A nanobody against a DUF4286 family protein

The starting design is a 113-residue nanobody (VHH), modelled against a DUF4286 family protein from a Deltaproteobacteria bacterium. Nothing here was measured: all structures and all effects on binding are computed.

Target sequence: MGDAPTTPTTERGLMLVFSNSTDPGRIAEFNRWYDEIHLREVLQVPGVVGATRYELDEDQMMPGDDGFGRRFLAIYEIEAEDLGRVRDVLRSTSGERSHSDLLELDPLPAMAIFRQLGPRMDP

Starting design: DVQLVESGGGLVQPGGSLRLSCAASESGYLSGSMAWYRQGPGEQRELVAVIYIDGGLKYADSVKGRFTISRDNAKNMVYLLMSNLRPEDTAVYYCNRLFGGPWGQGTQVTVSS

A model of the two together, with the target as the first chain:
């Protein structure tokens, strides 16, 4: 009589946050707040295991600008037994994080959570 | 889950005033950064006003100078005082934490002569 595996399956996903700054002349200050304060606060949520920020590149696959109208992207890596629980904590604690007047809220940042479908593929 | 209840909407004439109220089922929920949002007919939900956890305020350009967000921690309430209302302010108004959920049913504001 052997022991059955009881290790829960880990779910993985990404939370993508597309945003702008309110002031193109203060982008460096916006990025410092985001990188040094905001990312760290989001990383405190259990299940958020990494974060990387990106800026819309000048050259795109098609002529014209199409970052969904946003210049910056934060990608949060999420790992948990239940991604829904991580989402719930992110939502319930959102009002407790610091703010910056340099984060554009009109329009709001665009957000989406994606669940990993398959394994990472390499060449 | 926290439940949010918006109230205070109604029919008003252009130039009129209304005060919206937001109550939460969980004590202390409204002391964090809170926002009012609105959604007009056929439109996407948009931000109206924010009151941050430290008391700082932010308003959408379309309502700046006309609307005031406030919080009464003793009564566990958040308010939106709307003055000089315009037909373009007609919408269902919702309160929630900034980037939060879940959502209440909202309260309808209709500005019509």

Residues are numbered sequentially along each chain, not by an antibody scheme. The binder sits across the end of a target helix and the loop that follows. In CDR1, S33 rests against target G95 and hydrogen-bonds to its backbone, while in CDR2, Y52 lies against target H99. In CDR3, R97 forms a salt bridge with target E96, and the backbone of L98 bonds to target S94. Binder Y37, L47, K58, L98 and F99 share a hydrophobic patch made of target L105, L108, P109 and M111.

The first variant combines R97F and F99L in CDR3. Besides its salt bridge, binder R97 bonds to the backbone of target S92 and touches G95, while F99 spans the whole hydrophobic patch. With the two swaps, binding is predicted to improve over the starting design. F97 gives up the polar bonds and leans on target S92, and L99 touches only L105 and P109. The shorter list of contacts does not explain the gain, although an exposed salt bridge is often worth little. Both swaps are carried forward.

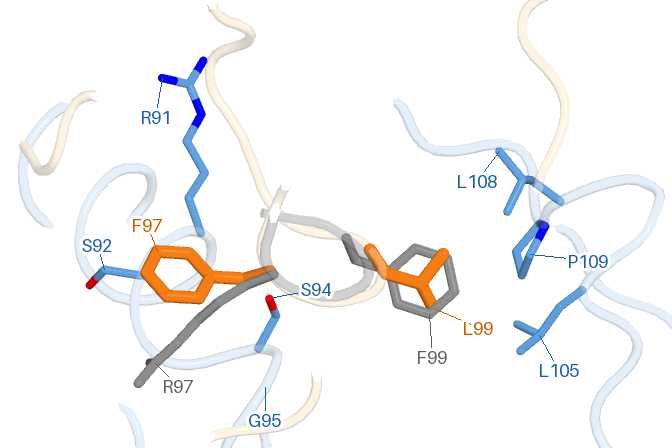
R97F and F99L near target S92, G95, L105 and P109, with old side chains in gray, new ones in orange and target residues in blue. Each close-up shows one of several predicted models, with close polar atoms joined by dashes; the discussion ignores those that don't recur across predictions.

The next variant pairs K58I with L99I. Binder K58 and L99 both touch target L105, and L99 also meets P109. Under these swaps, predicted affinity falls sharply, and the model cannot place the binder reliably. Isoleucine branches next to the backbone, so it may fit poorly around L105 at either position.

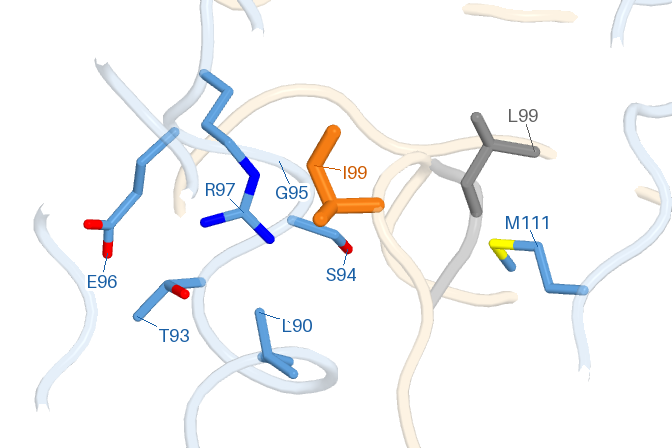
L99I overlaid on the earlier design's pose, near target S94, G95, R97 and M111.

Y52N replaces the binder ring that lies against target H99, and P102A changes a CDR3 proline that only grazes target R91. The pair rates as a heavy loser for predicted binding, with no dependable docked position. Asparagine offers histidine much less surface, and alanine may loosen CDR3; either could be responsible.

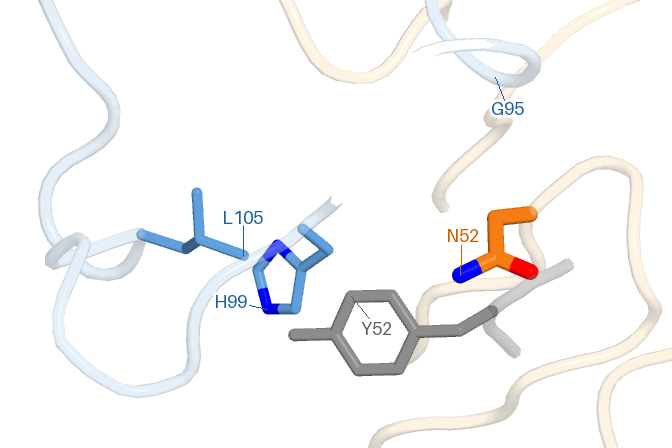
Y52N with target G95, H99 and L105.

Another variant joins L99F, at the binder's contact with target L105 and P109, to G101Y, at a glycine just within reach of target R91. Binding is predicted to deteriorate greatly versus the best design so far. Yet F99 reaches target L103, L105, L108, P109 and M111, and Y101 rests against R91. These added contacts do not account for the loss; a side chain at position 101 may strain a loop that relies on glycine.

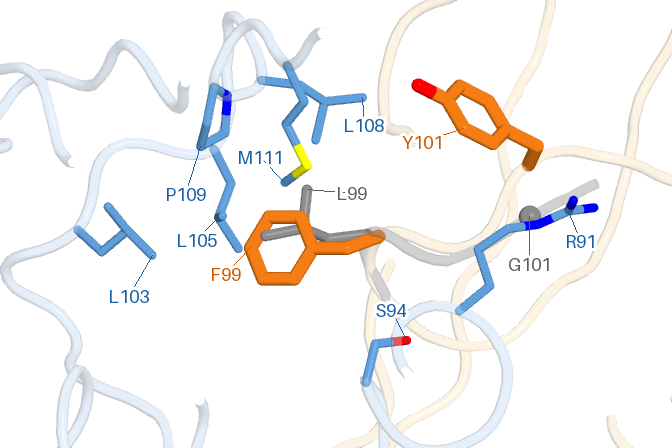
L99F and G101Y with target R91, L103, L105, L108, P109 and M111.

Y52Q and P102D revisit the binder's tyrosine against target H99 and its proline near target R91. Under this pair, expected affinity drops steeply, and the binding arrangement becomes uncertain. Aspartate could in principle attract R91, but any such benefit appears outweighed by losing the ring, the proline or both.

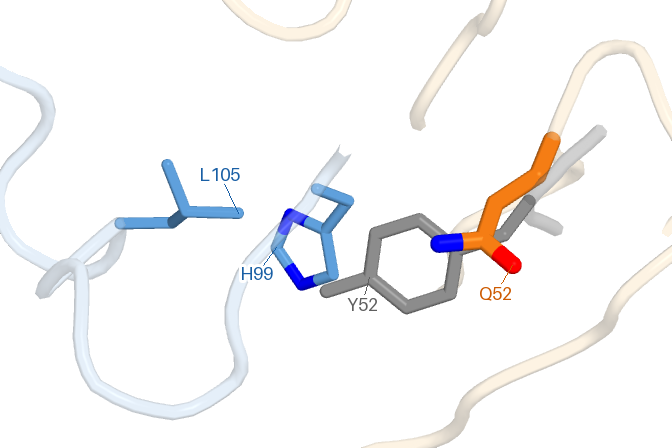
Y52Q with target H99 and L105.

V50I and G101N alter binder residues that lightly brush target L105 and R91, respectively. The combination is a large predicted loss for binding and yields no trustworthy complex. V50I adds only a methyl group, which could matter in a tight space, while G101N again removes a flexible glycine.

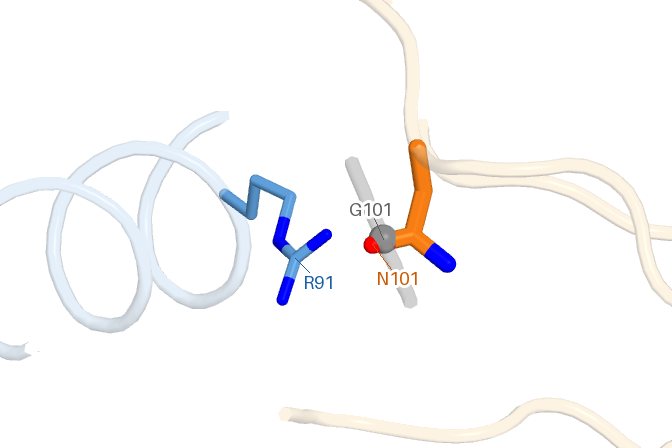
G101N beside target R91.

Y52V and K58F both fall in CDR2, where binder Y52 meets target H99 and K58 meets target L105. Modelled binding is far weaker than for the best design so far, and the binder finds no settled position. Valine may be too short to cover H99, and a rigid ring may not follow the lysine's path along L105.

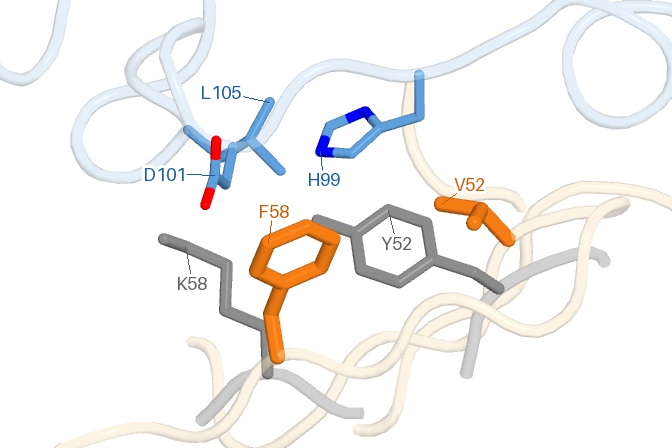
Y52V and K58F with target H99, D101 and L105.

S33Q and G100D change two binder residues that hydrogen-bond to the target helix, S33 to the backbone of G95 and G100, through its own backbone, to S94. Under these swaps, computed affinity goes down sharply, leaving the docking in doubt. Bonds at such close range probably leave little room for larger side chains.

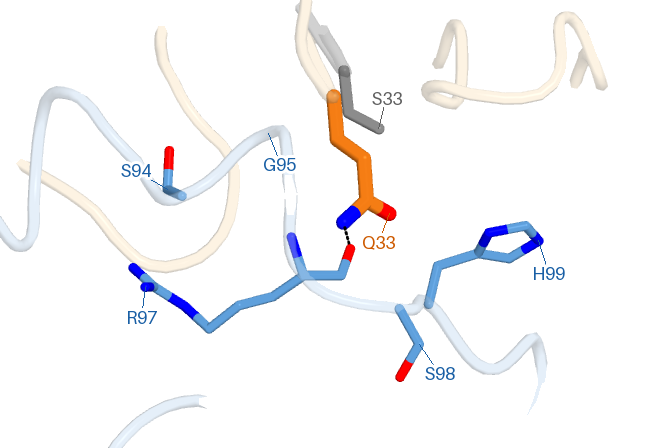
S33Q with target S94, G95, R97, S98 and H99.

V50P and D54N involve CDR2 residues in marginal contact with target L105 and H99, respectively. The variant comes out a heavy loser in predicted binding, with no reliable placement. Proline lacks a backbone NH and may disrupt the strand leading to binder Y52, though the lost charge at position 54 cannot be excluded.

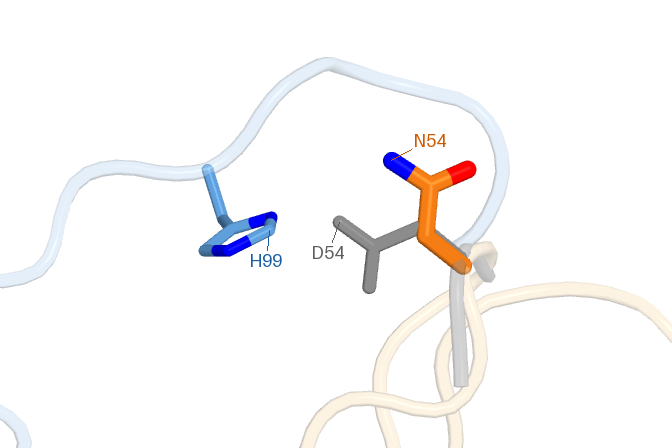
D54N overlaid on the earlier design's pose, beside target H99.

G32F and G101T add side chains to binder glycines that skim target G95 and R91, respectively. Binding is expected to deteriorate severely versus the best design so far, and the model gives no credible complex. Both glycines may permit backbone shapes or close approaches that bulkier residues cannot.

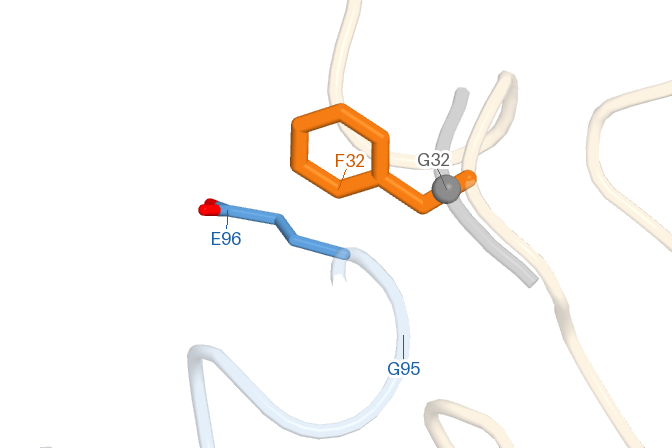
G32F with target G95 and E96.

L99W and G100E change neighbors in CDR3, the leucine against target L105 and P109 and the glycine bonded to target S94. Under the pair, predicted affinity falls a long way, and the binder's position is unresolved. Two large side chains may crowd the loop, and the glutamate brings a charge close to the hydrophobic patch.

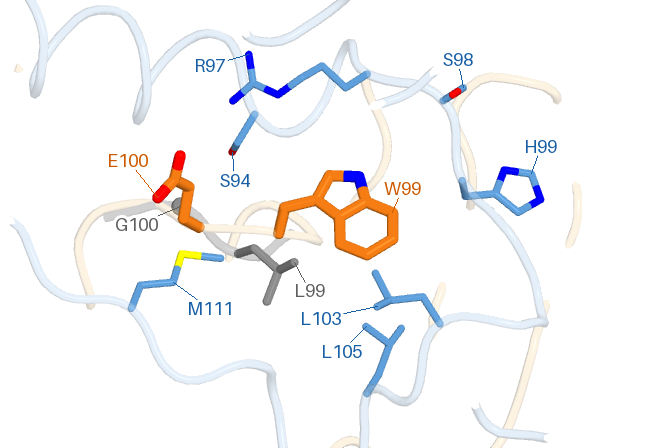
L99W and G100E with target S94, H99, L103, L105 and M111.

L99T and G101R again replace the binder's leucine on the hydrophobic patch and its glycine near target R91. This counts as a major loss for modelled binding, without a convincing docked structure. Threonine is shorter and more polar than leucine, and arginine would put a positive charge near R91, so both are plausible causes.

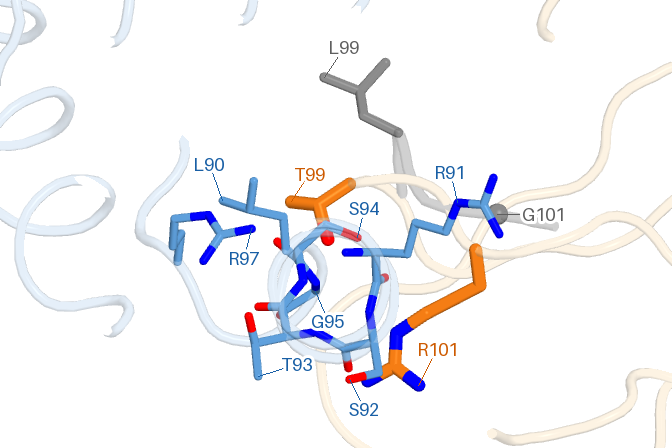
L99T and G101R overlaid on the earlier design's pose, near target L90, R91, S94 and G95.

D54R reverses a binder charge at the fringe of target H99, and L99Y replaces the leucine touching target L105 and P109. Predicted binding is much poorer than for the best design so far, and no arrangement is well supported. The tyrosine hydroxyl may suit the nonpolar patch badly, but its effect cannot be separated from the charge reversal.

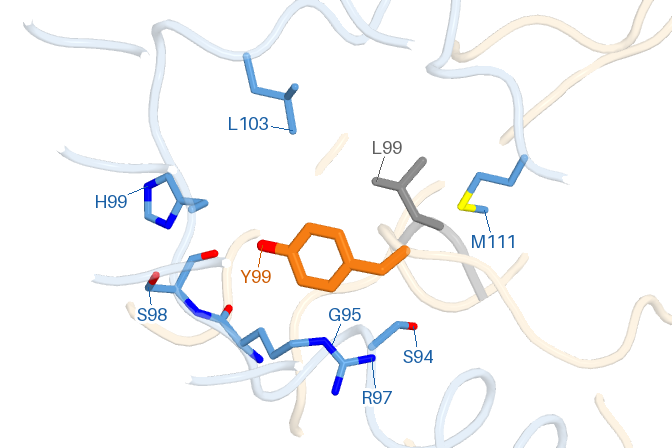
L99Y overlaid on the earlier design's pose, near target S94, H99, L103 and M111.

I53K is combined with L98F. Binder I53 only grazes target G95 and E96, and L98 now contributes just its backbone bond to target S94. Under these swaps, predicted affinity goes up. K53 lies along target E96 and hydrogen-bonds to its backbone, while F98 keeps the S94 bond and reaches L105; binder L99 loses touch with P109. The gain may come from the new polar bond, from better cover of L105, or from both. The two swaps join the best design so far.

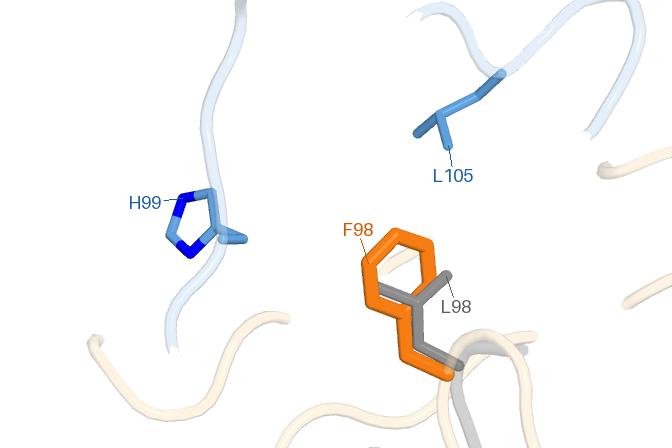
L98F with target H99 and L105.

N96D and F98Y follow in CDR3. Binder N96 has no lasting contact with the target, while F98 bonds to S94 and touches L105. The pair rates as a winner for predicted binding. D96 forms a salt bridge with target R91, and Y98 adds H99 to its existing contacts. Binder G101 loses a backbone bond to R91, but the backbone of V2 gains one, F97 now leans on R91, and W103 meets target R87. A better anchored R91 is a plausible reason, though the tyrosine may contribute too. Both swaps are kept.

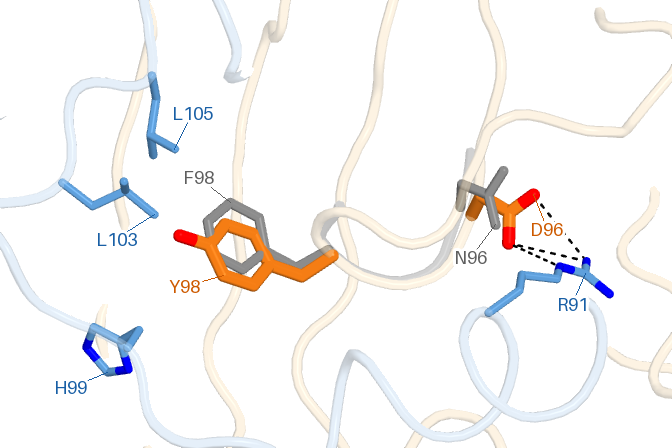
N96D and F98Y with target R91, H99, L103 and L105.

G32P and Y52R replace a binder glycine at the edge of target G95 and E96 and the tyrosine against target H99. Binding is predicted to deteriorate greatly versus the best design so far. P32 presses against G95 and E96, and binder D1 gains a salt bridge with target R91, but R52 scarcely reaches H99. The weakened H99 contact may outweigh these additions, or proline may distort CDR1.

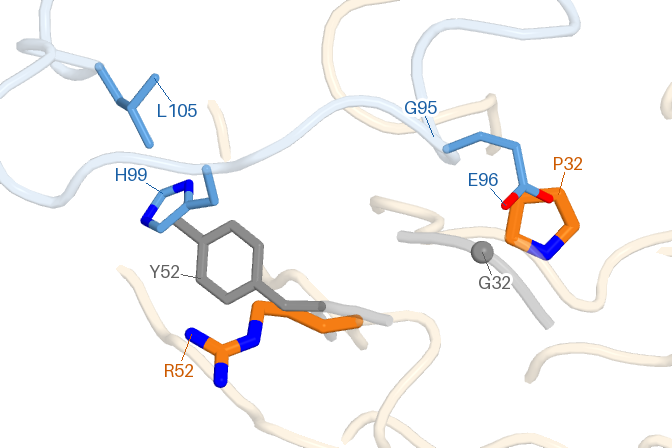
G32P and Y52R with target G95, E96, H99 and L105.

Y52F removes the hydroxyl from the binder ring against target H99, and D96W replaces the aspartate paired with target R91. Under these swaps, expected affinity goes down. F52 keeps the H99 contact, but W96 makes no stable contact. Binder V2 and F97 both lose R91, and S33 loses a bond to the backbone of G95. The broken network around R91 is the likelier cause, although Y52F is not tested alone.

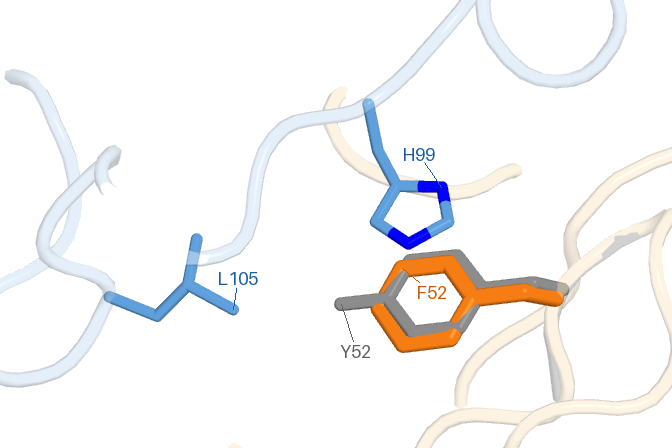
Y52F with target H99 and L105.

The best design overall carries I53K, N96D, R97F, L98Y and F99L. It is predicted to bind far better than the starting design, and its modelled interface is confident.

Final design: DVQLVESGGGLVQPGGSLRLSCAASESGYLSGSMAWYRQGPGEQRELVAVIYKDGGLKYADSVKGRFTISRDNAKNMVYLLMSNLRPEDTAVYYCDFYLGGPWGQGTQVTVSS

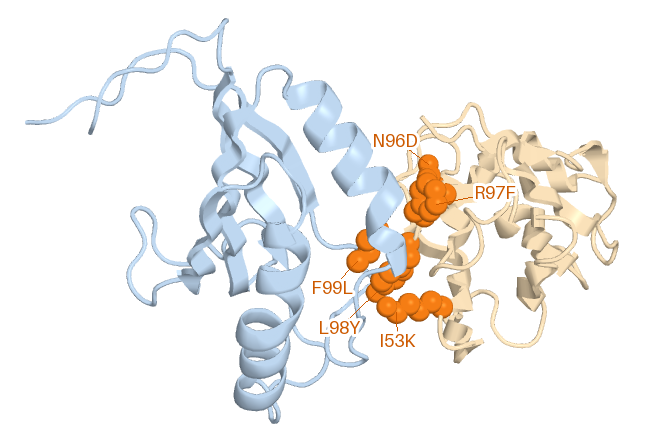
The whole final complex, with the target in pale blue, the binder in pale orange and side chains that differ from the start as orange spheres.

Every variant changes two residues, so the preferences at single positions remain inferences. Along the target helix, the predictions favor an acidic residue at binder position 96 to pair with R91, supported by F97, W103 and the backbone of V2. They favor a small serine at 33 against target G95, a lysine at 53 along target E96, and backbone bonds from 98 and 100 to target S94. Target H99 appears to want aromatic rings at binder 52 and 98. Target L105 and L108 suit nonpolar cover, supplied by binder Y37, L47, Y98, L99 and the long chain of K58.

The predictions argue against replacing binder G32, G100, G101 or P102, removing the ring at 52 or the charge at 96, enlarging S33, and changing V50, D54 or K58. Once leucine is in place at 99, every variant that replaces it also fares worse. Extra contacts alone are a poor guide on this target, since they accompany some of the large predicted losses.